Side-chain variants of a nanobody against a Bacillota PilT domain protein

The site on this PilT domain protein from Bacillota poses a mixed chemical problem. Its helices present aliphatic and aromatic side chains beside charged ones, and the adjoining loops add further polar groups. A binder has to cover the nonpolar surface while leaving each polar group either a partner or access to water. All structures and binding outcomes described here came from computation, with no experimental measurement.

Target sequence: MKILIDTNIILDVLLNRRPFVEKSARLFELAEKEKLEAFITSNSVTDIVYILRKAYRMEEIRNYLLIMFGFIKILNVAANDVVSALKMDVKDFEDAIIMQCAKQNGMDIIVSRNKKDFAGSPVKCLTVDEWYNEYCSNY

Starting nanobody sequence: QVQLVESGGGLVQAGDSLRLSCAASGRTFSILWMGWFRQAPGKERERVASINASGSRTDYADSVKGRFTISRDNAKRTLYLQMNTLKPEDTAVYYCAALVLSGWRYWGQGTQVTVSS

Predicted starting complex, target first:
Amino acid sequence: MKILIDTNIILDVLLNRRPFVEKSARLFELAEKEKLEAFITSNSVTDIVYILRKAYRMEEIRNYLLIMFGFIKILNVAANDVVSALKMDVKDFEDAIIMQCAKQNGMDIIVSRNKKDFAGSPVKCLTVDEWYNEYCSNY
Amino acid sequence: QVQLVESGGGLVQAGDSLRLSCAASGRTFSILWMGWFRQAPGKERERVASINASGSRTDYADSVKGRFTISRDNAKRTLYLQMNTLKPEDTAVYYCAALVLSGWRYWGQGTQVTVSS
Repeated sequence: MKILIDTNIILDVLLNRRPFVEKSARLFELAEKEKLEAFITSNSVTDIVYILRKAYRMEEIRNYLLIMFGFIKILNVAANDVVSALKMDVKDFEDAIIMQCAKQNGMDIIVSRNKKDFAGSPVKCLTVDEWYNEYCSNY
Repeated sequence: QVQLVESGGGLVQAGDSLRLSCAASGRTFSILWMGWFRQAPGKERERVASINASGSRTDYADSVKGRFTISRDNAKRTLYLQMNTLKPEDTAVYYCAALVLSGWRYWGQGTQVTVSS
């Protein structure tokens, strides 16, 4: 199963964001155990670093992200993906990029904190809670 | 991996103070946050306090704010919980825990804190 995640799923774990951290970390655990394939778009990494500098030194950020990218894969965002995302009727531009990249790369599911901007997505979108309840609660 | 060992628990009276310690060893470079959790008999384990690797961010349960202080000494790889103005409701087994990318995966054995009225 190939899952494209948004910035918030990563920040939940790295910043210990309650109540989300446990369910988001479960996704990381399953990816590390190769029970699913987790992906993030390359433009999201810039946003993650920017936010993390408020809590961590850059040396720490490099360490944590390099470990994480041992089991979370990075998808390219091509010029056509940006143009296509700009043409979508989607309020949040980062969400439009996620939808475009999920479609172009054959993702099975998008996991995001906010489903509102994923209305009409060609790829099924779940919140972290919905994903956890559908795929993890029976473990 | 990561090993965590708590100390400092005991029997005290209401209003007293205690300081818990947690020694961390092993692959400590992978730790994002450390925390104290507690579990009273017949209750679910609950978060007490947490602190990030740099010590720049802390978080407390409402029930302990103003009475408990989490801190760490990175040179000694030690986590502390200073517990002031203890109440009978604080009676529990206290656990040190470490958050890594896969979650709160590392736990100590626990140390008993008993607060008599």

Residues are numbered sequentially along each chain, without an antibody numbering scheme. Each trial was compared with the template, the best design up to that point, and mutations were carried forward only where stated.

In trial 1, R57L in CDR2 gave a better predicted binder. Leucine lay against target A55, as arginine had, while binder L101 lost its contact with target F28. An uncharged side chain may have suited the alanine methyl group better than a long, charged one. This variant became the template.

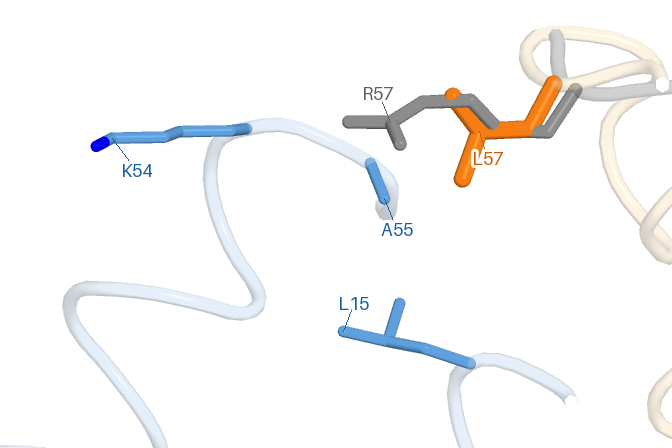
R57L beside target L15, K54 and A55, with the old side chain in gray, the new one in orange and target residues in blue. Each close-up shows one of several predicted models, with close polar atoms joined by dashes; the text follows the consensus of the predictions, so the two can differ.

Trial 2, S102G in CDR3, was predicted to bind worse. Serine had rested against target E29, whereas glycine only grazed that residue and A25. Removing the side chain probably cost a useful contact and may also have loosened the loop.

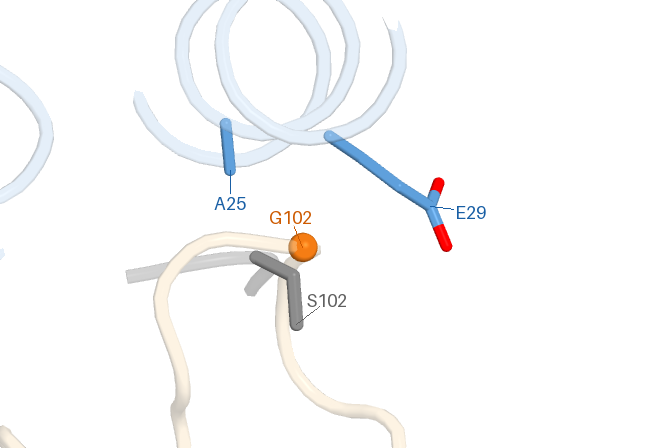
S102G with target A25 and E29.

Trial 3 combined S50T and N52G in CDR2 and left predicted binding about the same. Hydrogen bonds from binder S50 to target N16, and from binder N52 and S56 to the backbone of target A55, were lost, while binder L101 regained target F28. Either these bonds contributed little or the recovered packing offset them.

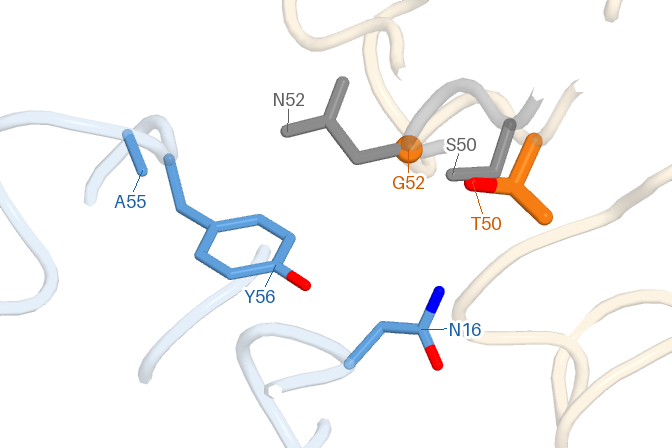
S50T and N52G with target N16, A55 and Y56.

N52F, in trial 4, made a far poorer predicted binder. The ring met target Y56, E60 and Y64, but binder positions 52 and 56 no longer hydrogen-bonded to the backbone of target A55, nor binder W33 to target Y56. Since glycine had been tolerated here alongside S50T, crowding by the ring seemed a likelier cause than the missing amide.

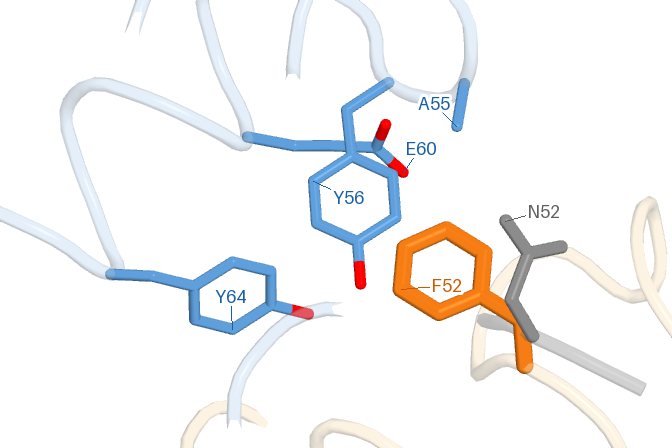
N52F among target A55, Y56, E60 and Y64.

Trial 5 paired S102I with R105K in CDR3, and the variant was predicted to bind far worse. In the template, S102 touched target E29 and R105 formed a salt bridge with it. The variant could not be placed reliably on the target, and this trial alone could not apportion the loss between the mutations.

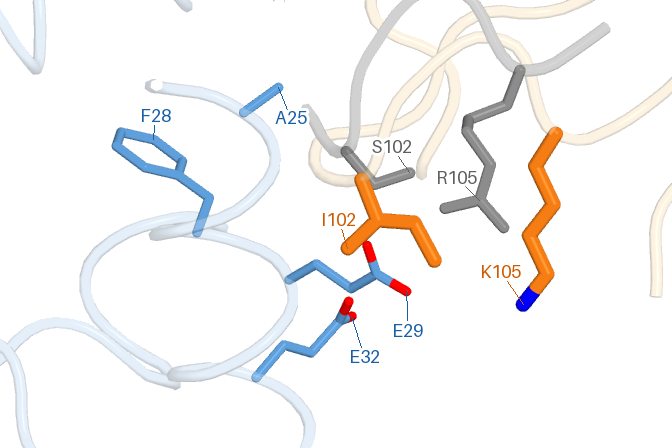
S102I and R105K with target A25, F28, E29 and E32.

In trial 6, S102I alone was also predicted to bind far worse, again without a dependable binding geometry. Isoleucine was therefore sufficient for a large loss, leaving the effect of R105K unknown. A nonpolar side chain branched near the backbone may have fitted poorly where serine had met target E29.

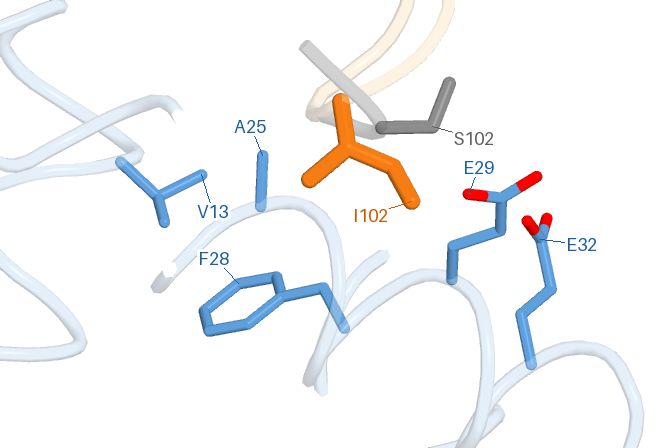
S102I with target V13, A25, F28, E29 and E32.

Trial 7 introduced I31H in CDR1 and yielded a much poorer predicted binder. Isoleucine had only brushed target Y64 in the template, yet the histidine variant had no well-defined position on the target. So slight a contact did not explain the loss.

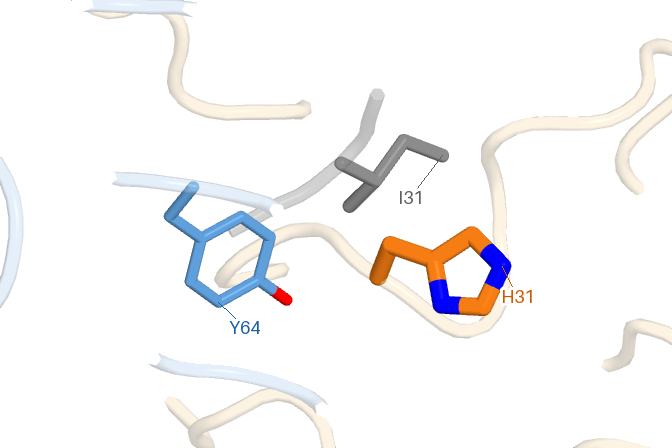
I31H near target Y64, with the variant laid onto the template's pose.

With L32I in CDR1, the trial 8 variant was predicted to bind better. Both isomers nestled against target L14 and Y64, so the partners were unchanged. Moving the branch closer to the backbone may have refined the fit to this nonpolar patch or steadied the loop. L32I joined R57L in the template.

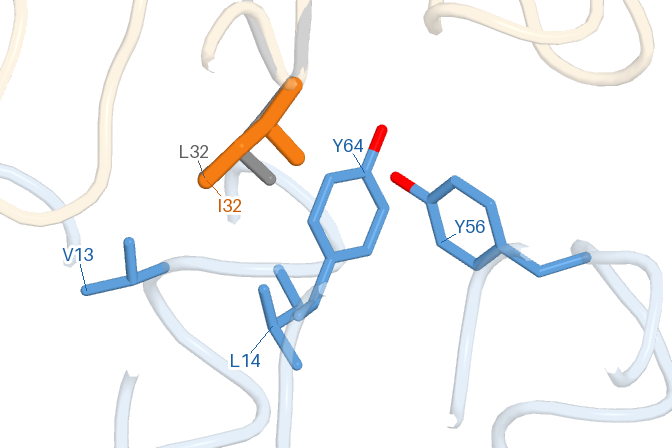
L32I with target V13, L14, Y56 and Y64.

Trial 9, W33T in CDR1, produced a far poorer predicted binder. Tryptophan had covered target L15 and N16 and formed hydrogen bonds with target Y56 and the L14 backbone. With threonine, no reliable complex emerged, probably because so small a side chain could not replace the broad aromatic surface.

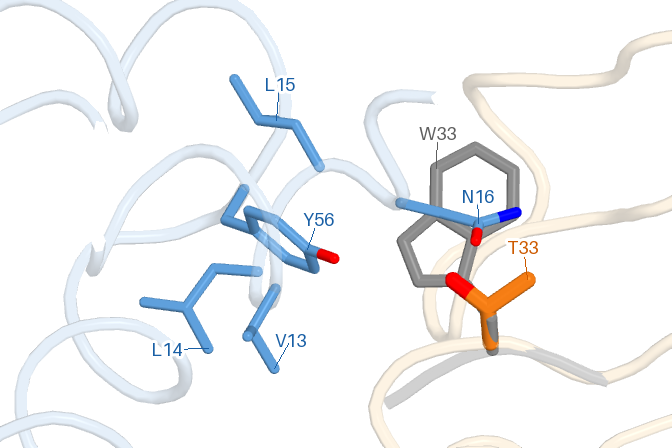
W33T laid onto the template's pose, with target V13, L14, L15, N16 and Y56.

In trial 10, L57R in CDR2 together with G103A in CDR3 was predicted to bind much worse. L57 had contacted target A55, and G103 had lightly touched target E22 and A25; the variant's placement was uncertain. Arginine had been accommodated in the starting design, so suspicion fell on the methyl group added at 103, although no trial isolated it.

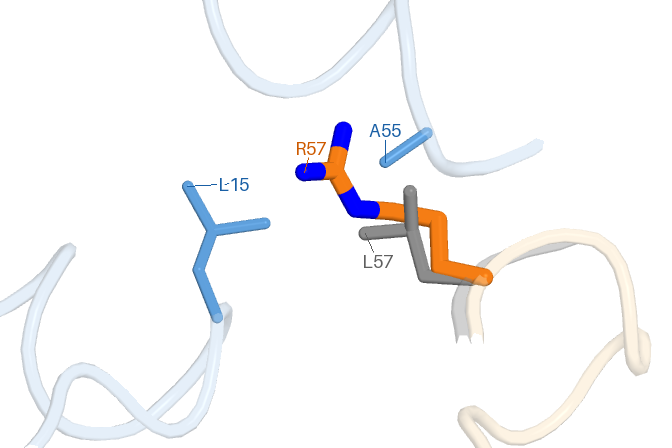
L57R near target L15 and A55, with the variant superimposed on the template's pose.

A poorer predicted binder resulted from S50Y in CDR2 in trial 11. Serine's hydrogen bond to target N16 gave way to ring contacts with N16 and R18. That bond had also been lost in trial 3 without net harm, suggesting that bulk beside this polar target loop was the difficulty.

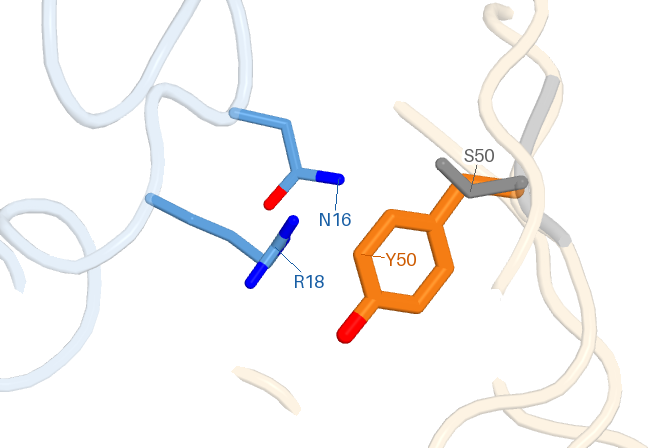
S50Y with target N16 and R18.

Trial 12 made L99I in CDR3, which was predicted to bind far worse. Leucine had sat against target N16 and V21, whereas isoleucine scarcely reached them or V13. Binder W104 also lost its hold on target N16, and binder S54 its hydrogen bond to the backbone of target A55. New contacts at binder positions 32, 101 and 102 did not compensate, and the altered branching may have shifted the wider interface.

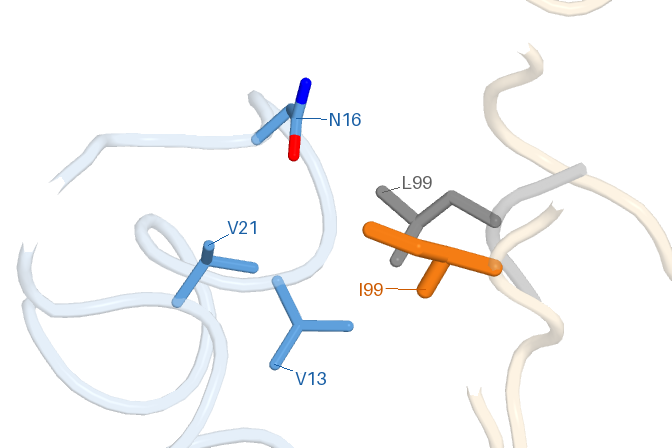
L99I with target V13, N16 and V21.

Predicted binding was essentially unchanged by F29D in CDR1 in trial 13. Phenylalanine had only skimmed target N63 and Y64 in this template, and aspartate hydrogen-bonded to N63 through its backbone. Such a bond needs no particular side chain, which may explain the tolerance. The template kept F29.

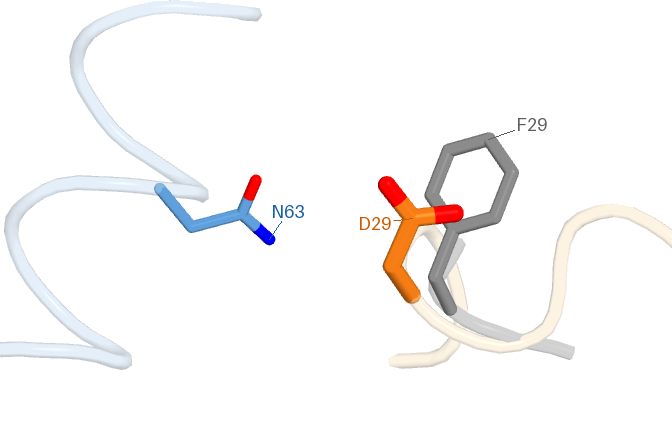
F29D beside target N63.

Trial 14 combined W33F in CDR1 with A53S in CDR2 and gave a better predicted binder. Phenylalanine gave up tryptophan's hydrogen bonds but still covered target L15 and N16. Serine formed hydrogen bonds with target E60 and Y64, which alanine had hardly reached. The backbone of binder S54 also bonded to target E60, and binder L101 regained target F28. The new polar contacts plausibly helped, but neither mutation was tested alone. Both entered the template.

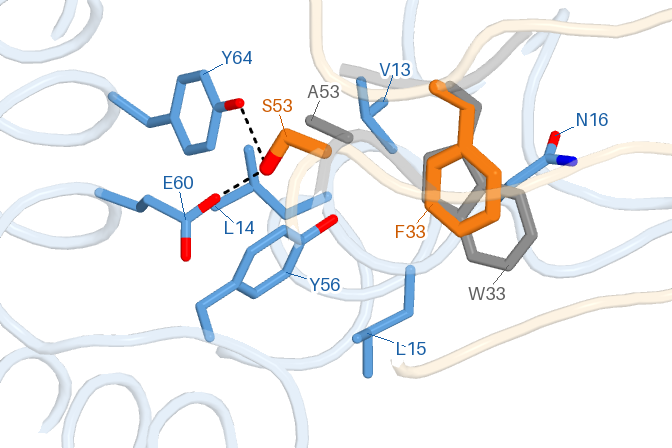
W33F and A53S with target L14, L15, N16, Y56, E60 and Y64.

In trial 15, the CDR2 pair N52F and L57I was predicted to bind far worse. N52 had bonded to the backbone of target A55 and leaned on target Y56, while L57 lay against A55. No trustworthy arrangement was found for the variant. N52F had been damaging alone in trial 4 and could have accounted for this result, so L57I could not be judged.

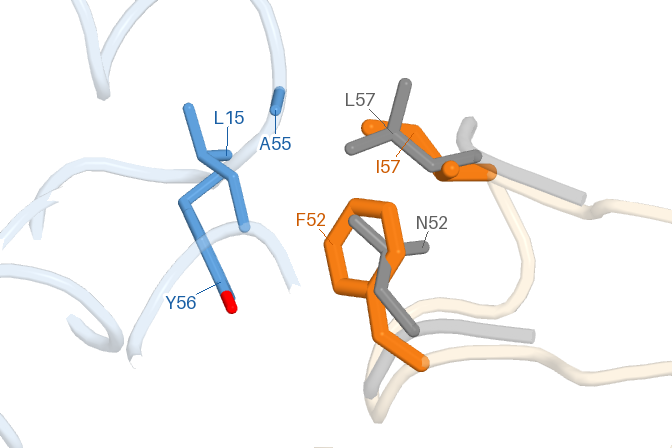
N52F and L57I with target L15, A55 and Y56.

Trial 16, L101M in CDR3, was predicted to bind about as well as the template. Methionine kept leucine's contacts with target I67, M68 and F71 and exchanged target F28 for L14 and Y64. This hydrophobic pocket apparently accepted either shape, and leucine was retained.

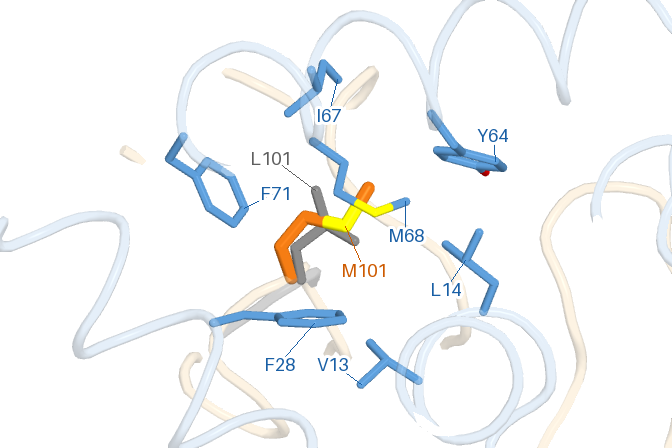
L101M among target L14, F28, Y64, I67, M68 and F71.

S102Y in CDR3 made the trial 17 variant a poorer predicted binder. Beyond serine's partner, target E29, tyrosine reached target A25, F28 and F71 and hydrogen-bonded to E32, which also gained a salt bridge from binder R105. However, binder L99 lost target V21, L101 lost target F28, and S54 lost its bond to target E60. The ring seemed to win its contacts by displacing others.

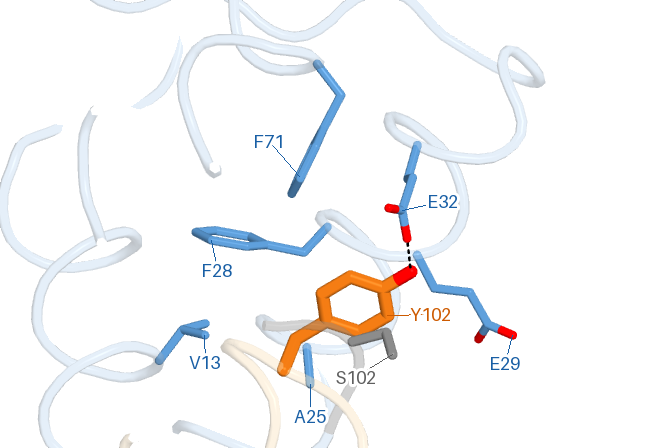
S102Y with target A25, F28, E29, E32 and F71.

In trial 18, I31F in CDR1 was predicted to bind worse. The backbone hydrogen bond to target Y64 persisted, but binder S54, L101 and W104 lost contacts with target E60, F28 and E22, respectively. As histidine had also been unfavorable here, a ring may have disturbed how the loop sat.

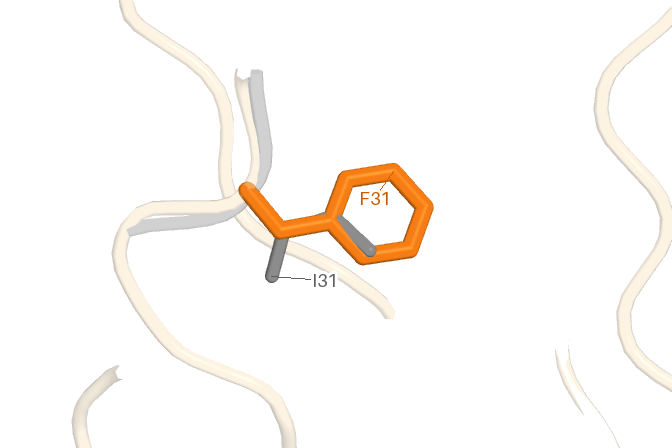
I31F, with no target residue close enough to be drawn.

The best design overall was the trial 14 variant, carrying L32I, W33F, A53S and R57L. It was predicted to bind far better than the starting nanobody, and its interface was modelled with confidence.

Final nanobody sequence: QVQLVESGGGLVQAGDSLRLSCAASGRTFSIIFMGWFRQAPGKERERVASINSSGSLTDYADSVKGRFTISRDNAKRTLYLQMNTLKPEDTAVYYCAALVLSGWRYWGQGTQVTVSS

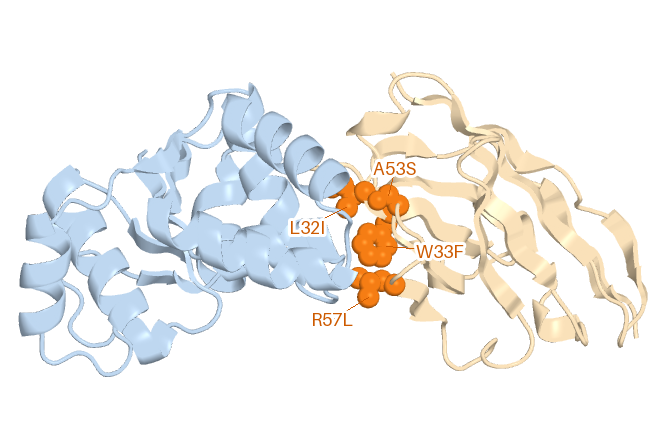
The final complex, with the target in pale blue, the binder in pale orange and side chains that differ from the start as orange spheres.

Taken together, the predictions favored closely fitted nonpolar side chains bordered by small polar ones. On the binder, this meant isoleucine at 32 against target L14 and Y64, an aromatic ring at 33 over target L15 and N16, leucine at 57 beside target A55, leucine at 99 against target N16 and V21, and leucine or methionine at 101 in the pocket of target I67, M68 and F71. Around them, binder N52, S53, S54 and S56 supplied hydrogen bonds to target E60, Y64 and the A55 backbone, and serine was the preferred residue at 102. Salt bridges joined binder D59 to target R18 and binder R105 to target E29, although their value was not tested separately.

The predictions disfavored rings at binder positions 31, 50, 52 and 102, threonine at 33, glycine at 102, and isoleucine at 99 or 102. Shape appeared to matter more than added contact area, since the same exchange of leucine for isoleucine improved predicted binding at 32 and greatly weakened it at 99.